The surface covered by the binder lay on an archease domain-containing protein from Candidatus Marsarchaeota group 2. It comprised one side of a helix rich in acidic residues, together with neighbouring loop residues and part of a strand. A 64-residue minibinder met this surface with its second and third helices. All structures and binding outcomes described here were computational estimates, and none was measured.

Target sequence: MCTLIDLTLARLVPRVVEAYIDRNRITLRRAACRGAKDLSSGDGSVRRLRVMPFRYLEDVAIADLAFEAESESLEGLFEDAAMALFEAMANTATLRAAGKRRIVVRADTVEDLLYKFLSEVVYLKDAEALLFKNVDVAITVNGGYTLVGEGEYDVVDPSRQELRMDVKAVTYHMFRVEKRDGSWVCTVVVDV

Starting binder: DWERLYDRLRPYFPPSRAAHLERVLDQALARGGDEASLKRVIKTFALRVSGPNAEKLRRILEAA

The predicted pose of the binder on its target:
Amino acid sequence: MCTLIDLTLARLVPRVVEAYIDRNRITLRRAACRGAKDLSSGDGSVRRLRVMPFRYLEDVAIADLAFEAESESLEGLFEDAAMALFEAMANTATLRAAGKRRIVVRADTVEDLLYKFLSEVVYLKDAEALLFKNVDVAITVNGGYTLVGEGEYDVVDPSRQELRMDVKAVTYHMFRVEKRDGSWVCTVVVDV
Amino acid sequence: DWERLYDRLRPYFPPSRAAHLERVLDQALARGGDEASLKRVIKTFALRVSGPNAEKLRRILEAA
Repeated sequence: MCTLIDLTLARLVPRVVEAYIDRNRITLRRAACRGAKDLSSGDGSVRRLRVMPFRYLEDVAIADLAFEAESESLEGLFEDAAMALFEAMANTATLRAAGKRRIVVRADTVEDLLYKFLSEVVYLKDAEALLFKNVDVAITVNGGYTLVGEGEYDVVDPSRQELRMDVKAVTYHMFRVEKRDGSWVCTVVVDV
Repeated sequence: DWERLYDRLRPYFPPSRAAHLERVLDQALARGGDEASLKRVIKTFALRVSGPNAEKLRRILEAA
């Protein structure tokens, strides 16, 4: 059972609310086991949500964000999981293509590979102020797994971008990658 | 150097933001980060601070 986003709490805490992007088979959910709540629009775009005026309390923990992704290919799963993370960080439609960045990670399991890949995205946002619009992933098996990602990024600029959550870390809480009936499925929880 | 830059900026970061920055600095050091990359981490975090301390952080960054 996957955790749903509590949209009421999301509207009161972060400046931008998590969104479900039906076209990418991504569901953004809060990190507590409850049923899924989906938001969609008639053109497949993210529904507009009102952000209440508020101030972050520096010592108040924000609830974790959970998402699920599903794809017929492992590379597609990684791309979809990355897109959920990108959309959690910013409205990717407001990002420019300032450059391309290559990401290379290696792991012995697909779960560790996804963990390392998504953690690298968070690191690049923190260390270099990069926000990704997209990523193309190639995975090779050579005694373990090697991932090469190529993503288009923008540099953080709040004056023109719609920023959402400050994702602090990818966690192993409820972290799972499974193959089920010809599809790959993952569950990811991030600390916000 | 980056340590002196951070010492000057540290009082103006909210405590949770400073804790997060210090974790990222540790990550960057573990990856063999040089002075330029560590200063970039600090600058990246400083530009994300809002409110009255944002101006103080900006002024210190401009003087460095």

The target helix presented Glu120, Tyr123, Lys125, Asp126, Ala127 and Glu128, while loops supplied Ala129, Asp166 and Val167, and the strand supplied Lys168. Residues numbered 64 or below, and hence all substitutions, refer to the binder. Each step was made on, and compared with, the best design so far, termed the reference.

The first step, p.Arg23Ser, shortened a helix 2 side chain that only grazed target Lys168. Predicted binding was essentially unchanged, and the starting design remained the reference. Ser23 made no lasting contact, suggesting that the arginine had contributed little.

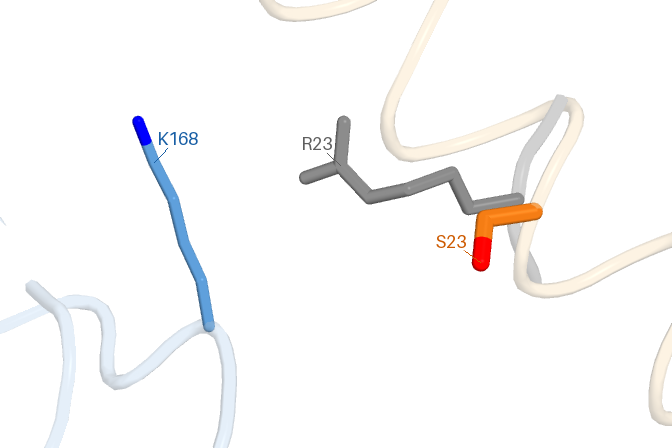
The p.Arg23Ser substitution beside target Lys168, with the old side chain in gray, the new one in orange and the target residue in blue. The close-ups each come from a single predicted structure, whose polar contacts are dashed; the description keeps to bonds found in a majority of the models.

One turn along, p.Val24Ser replaced a valine resting against target Tyr123, Asp126 and Ala127. Predicted affinity fell sharply, and the variant could not be placed reliably on the target. The small, polar serine probably lacked the hydrocarbon surface needed to cover this patch.

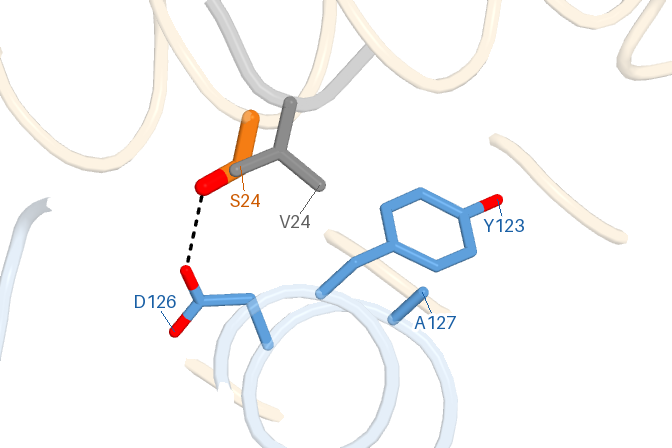
The p.Val24Ser substitution with target Tyr123, Asp126 and Ala127.

In helix 3, p.Arg48Lys exchanged an arginine that formed a salt bridge with target Asp126 and lay near the like charge of Lys125. Predicted binding was improved, and this variant became the reference. Lys48 kept those relationships while also pairing with and lying against Asp166. Its compact charged tip may have fitted better between the aspartates.

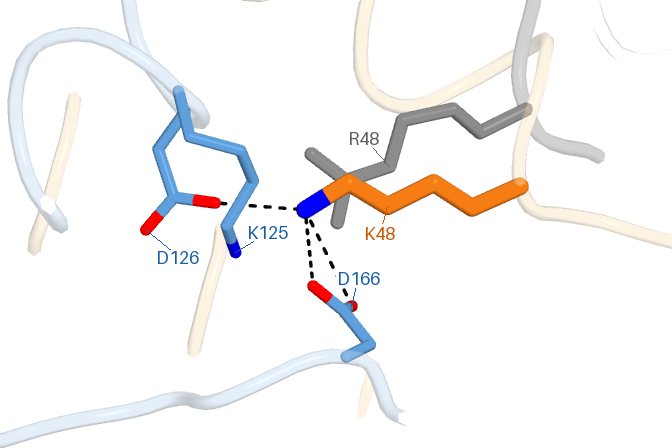
The p.Arg48Lys substitution among target Lys125, Asp126 and Asp166.

The next step combined p.Arg17Lys in helix 2, at a salt bridge to target Asp166, with p.Phe45Tyr in helix 3, where the ring lay against Asp126. Predicted binding was much weaker. Lys17 preserved the bridge, whereas Tyr45 scarcely reached Asp126. The added hydroxyl may have displaced the ring, although neither substitution was tested alone.

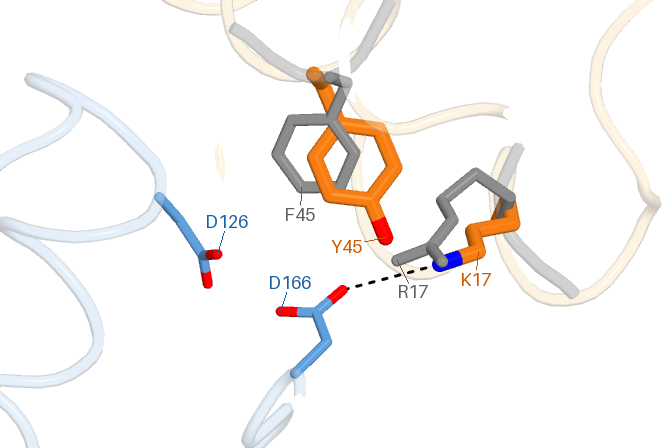
The p.Arg17Lys and p.Phe45Tyr substitutions with target Asp126 and Asp166.

With p.His20Arg, helix 2 exchanged a histidine that hydrogen-bonded to target Asp126 and leaned on Lys168. This was predicted to diminish binding greatly. Yet Arg20 formed salt bridges with Asp126 and Asp166, bonded to the Val167 backbone and still touched Lys168, while binder Val24 regained contact with Tyr123. Placing positive charge near target Lys125 may have outweighed these gains.

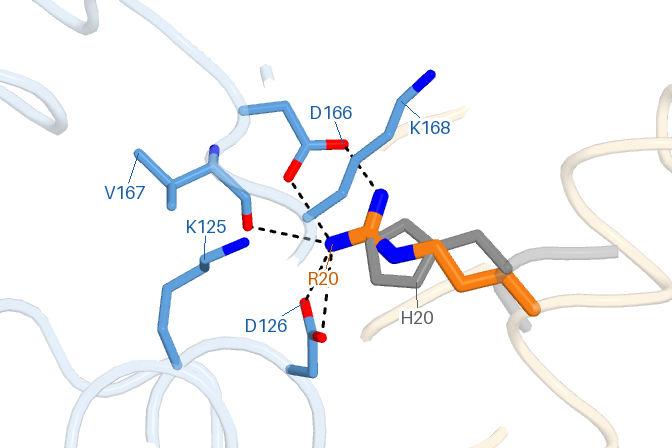
The p.His20Arg substitution with target Lys125, Asp126, Asp166, Val167 and Lys168.

Further along helix 2, p.Arg31Met replaced an arginine that paired with target Glu120 and lay against Tyr123. Predicted binding was greatly reduced, and no dependable pose emerged. Methionine is long but uncharged, which pointed to the salt bridge as an important anchor.

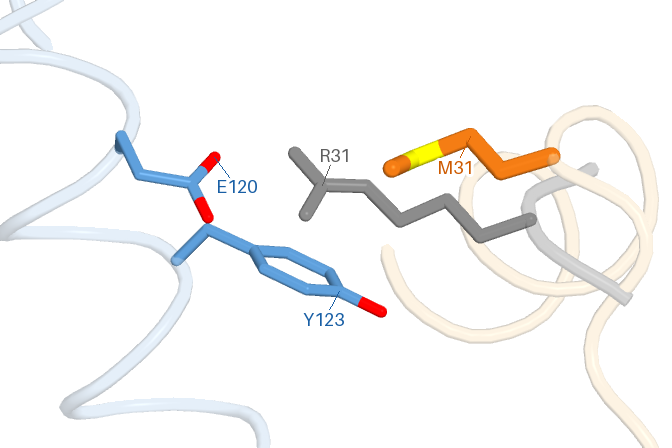
The p.Arg31Met substitution beside target Glu120 and Tyr123.

The substitution p.Val24Phe enlarged the valine, which in this reference touched target Asp126 and Ala127. Predicted affinity fell steeply. The binder's placement became uncertain, plausibly because the ring was too bulky for the space between the helices.

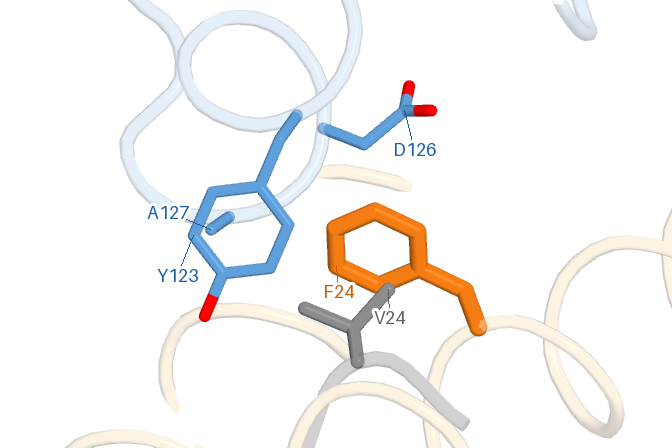
The p.Val24Phe substitution facing target Tyr123, Asp126 and Ala127.

Next, p.Arg23Asp reversed the charge that brushed target Lys168, and p.Arg31Val replaced the partner of Glu120 and Tyr123. Together they were predicted to diminish binding severely, leaving no trustworthy pose. Valine could not form the Glu120 salt bridge, a likely cause, but a contribution from Asp23 could not be excluded.

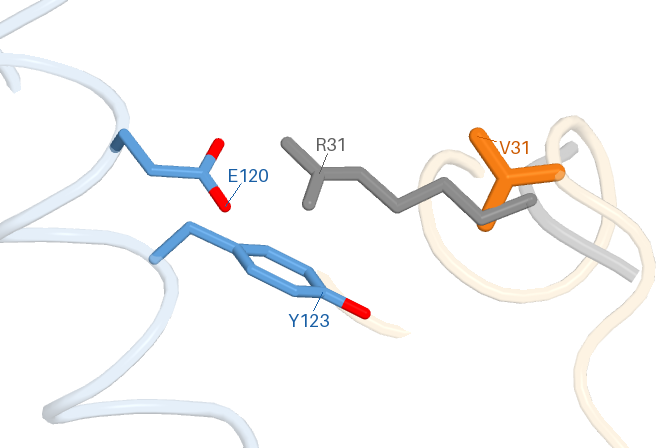
The p.Arg31Val substitution, laid onto the earlier design's pose, with target Glu120 and Tyr123.

The step p.Phe45Ser removed the ring that covered target Asp126. Predicted binding was weaker. Ser45 held no steady contact with the target, presumably being too short to span the gap.

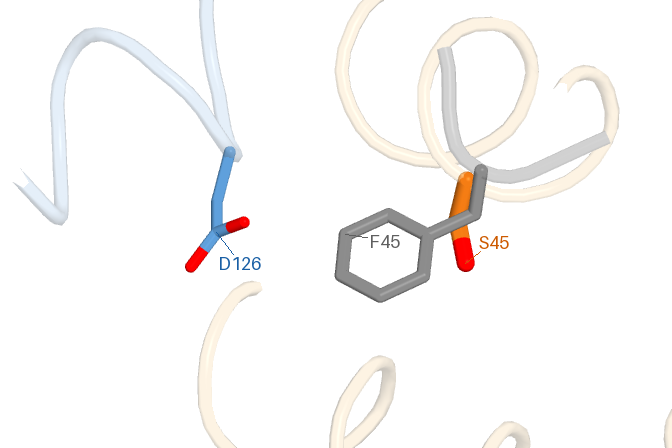
The p.Phe45Ser substitution opposite target Asp126.

The pair p.Gln27Asn and p.Arg31His shortened helix 2 residues that both rested on target Tyr123, with the arginine also bridging to Glu120. A large fall in predicted affinity followed, and the complex could not be modelled with confidence. Reduced reach and lost charge were plausible causes, though the two substitutions could not be separated.

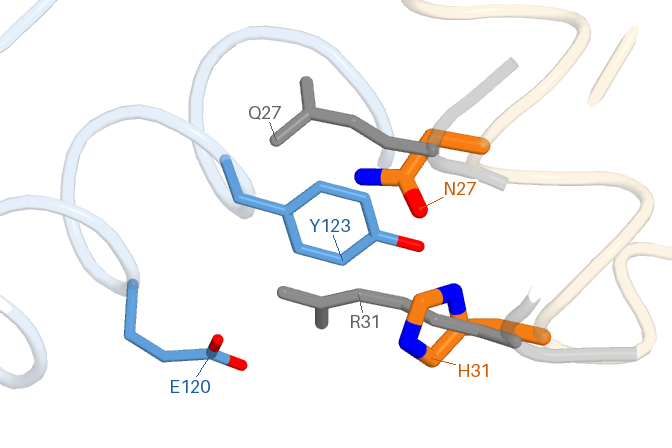
The p.Gln27Asn and p.Arg31His substitutions with target Glu120 and Tyr123.

With p.Phe45Trp, a larger ring replaced the phenylalanine lying on target Asp126. Predicted binding was reduced. Trp45 still covered Asp126 and hydrogen-bonded to its backbone, but binder Arg17 lost its bridge to Asp166, Thr44 parted from Ala129, and Lys48 no longer lay near Lys125. The extra bulk probably disturbed the surrounding fit.

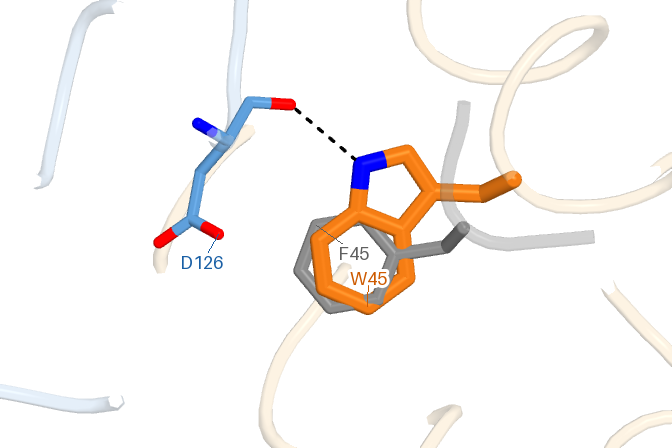
The p.Phe45Trp substitution beside target Asp126.

The substitution p.Val24Lys put a long, charged side chain where valine met target Asp126 and Ala127. Predicted binding was far weaker, with no reliable pose. Despite the nearby aspartate, this site seemed too confined to accommodate lysine and its charge.

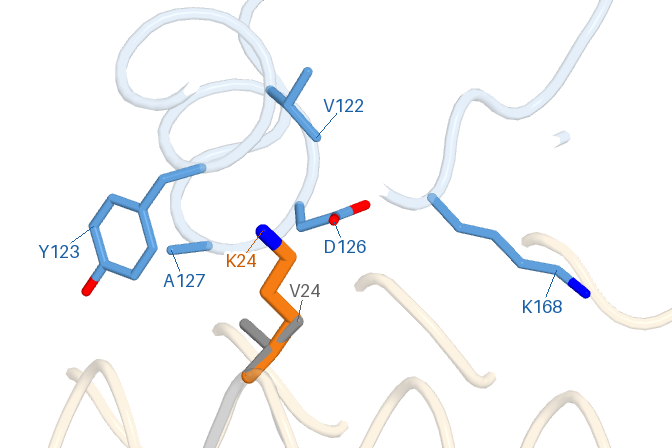
The p.Val24Lys substitution, laid onto the earlier design's pose, with target Val122, Tyr123, Asp126, Ala127 and Lys168.

In the following step, p.Arg17Leu replaced the arginine paired with target Asp166, and p.Lys39Arg altered a helix 3 residue without steady target contact. Predicted affinity rose, and both substitutions entered the reference. Neither new side chain engaged the target, but binder Val24 gained contact with Tyr123, Arg40 with Glu128, and Thr44 with Asp126. The benefit may have reflected a subtle reseating of the binder and could not be assigned to either substitution alone.

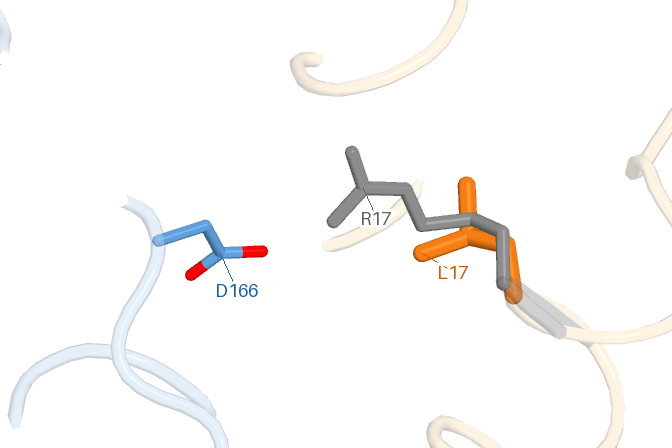
The p.Arg17Leu substitution with target Asp166.

The step p.Lys48Leu removed the charge that sat near target Lys125 and bridged Asp126 and Asp166. Predicted binding was sharply reduced. Leu48 merely brushed Asp166, suggesting that the salt bridges were worth much more than any relief from repulsion by Lys125.

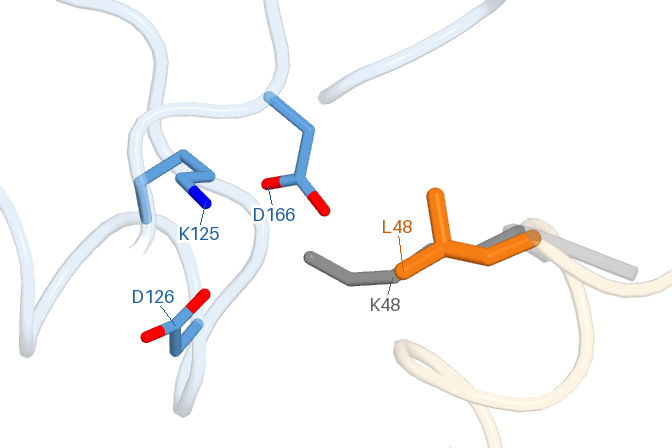
The p.Lys48Leu substitution among target Lys125, Asp126 and Asp166.

One turn earlier in helix 3, p.Thr44Ile replaced a threonine touching target Asp126 and Ala129. This was predicted to boost binding, and the variant became the reference. Ile44 settled against Glu128 and Ala129, while binder Arg40 lost its contact with Glu128. Isoleucine kept the branched shape of threonine but added nonpolar surface, which probably suited the end of the target helix.

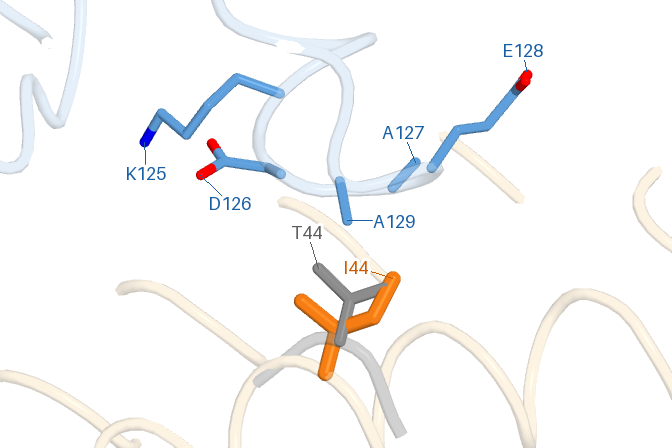
The p.Thr44Ile substitution alongside target Lys125, Asp126, Ala127, Glu128 and Ala129.

Then p.His20Tyr and p.Phe45Leu together altered the histidine contacting target Asp126 and Lys168 and the ring lying on Asp126. Predicted affinity fell a long way, and no convincing pose was found. Disruption around Asp126 was a likely reason, although each substitution's share remained unknown.

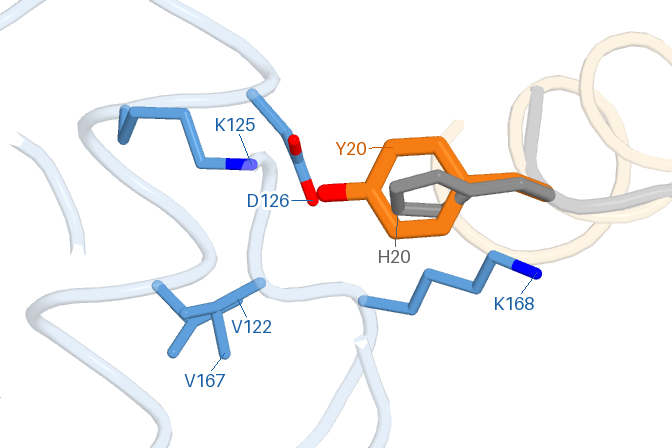
The p.His20Tyr substitution, laid onto the earlier design's pose, with target Val122, Lys125, Asp126, Val167 and Lys168.

With p.Val24Met, a flexible nonpolar chain replaced the valine against target Asp126 and Ala127. Much weaker binding was predicted. Met24 retained Asp126 but lost Ala127, whose backbone now accepted a hydrogen bond from binder Arg40. Hydrophobicity alone appeared insufficient without the compact shape of valine.

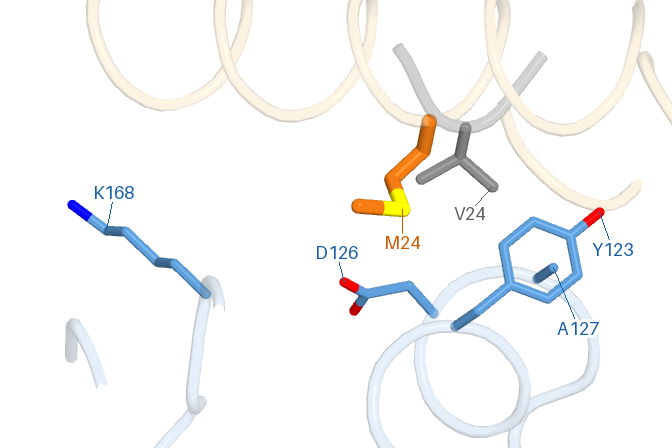
The p.Val24Met substitution with target Tyr123, Asp126, Ala127 and Lys168.

The combination of p.Arg23Tyr and p.Lys48Arg changed the residue grazing target Lys168 and the lysine bridging Asp126 and Asp166 near Lys125. Predicted binding was reduced. The pose shifted, and Tyr23 lightly touched target Lys168 and Ala169. Arg48 paired with both aspartates but did not lie snugly against Asp166, hinting that fit mattered alongside charge, although Tyr23 may also have been responsible.

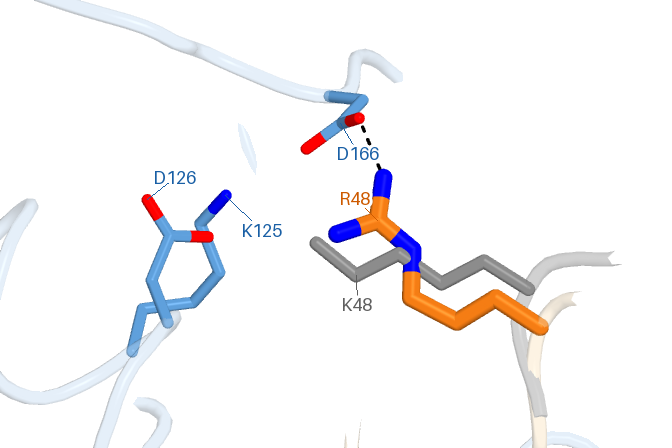
The p.Lys48Arg substitution among target Lys125, Asp126 and Asp166.

The best design overall carried p.Arg17Leu, p.Lys39Arg, p.Thr44Ile and p.Arg48Lys. Its predicted binding was far stronger than that of the starting design, and its interface was modelled with confidence.

Final binder: DWERLYDRLRPYFPPSLAAHLERVLDQALARGGDEASLRRVIKIFALKVSGPNAEKLRRILEAA

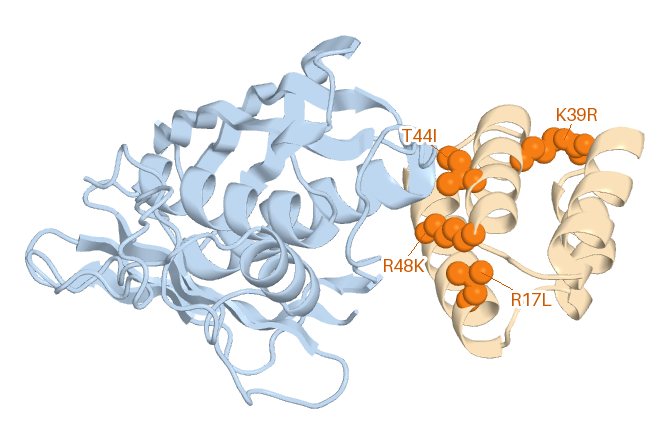
The whole final complex, with the target in pale blue, the binder in pale orange and the side chains that differ from the start as orange spheres.

Taken together, the predictions favoured a binder that fitted closely around target Asp126 and offered positive charges to the acidic residues. On helix 2, this meant a hydrogen-bonding histidine at position 20, a compact nonpolar valine at 24, and an arginine at 31 reaching Glu120 across Tyr123. On helix 3, it meant a branched nonpolar isoleucine at 44, phenylalanine at 45, and lysine at 48 between Asp126 and Asp166. Binder Gln27 and Val41 completed the interface but were not tested individually, while the arginines at 17 and 23 appeared dispensable. The predictions disfavoured polar or larger residues at 24, smaller or bulkier ones at 45, loss of charge at 31 or 48, and arginine at 20, even where a substitution brought new contacts.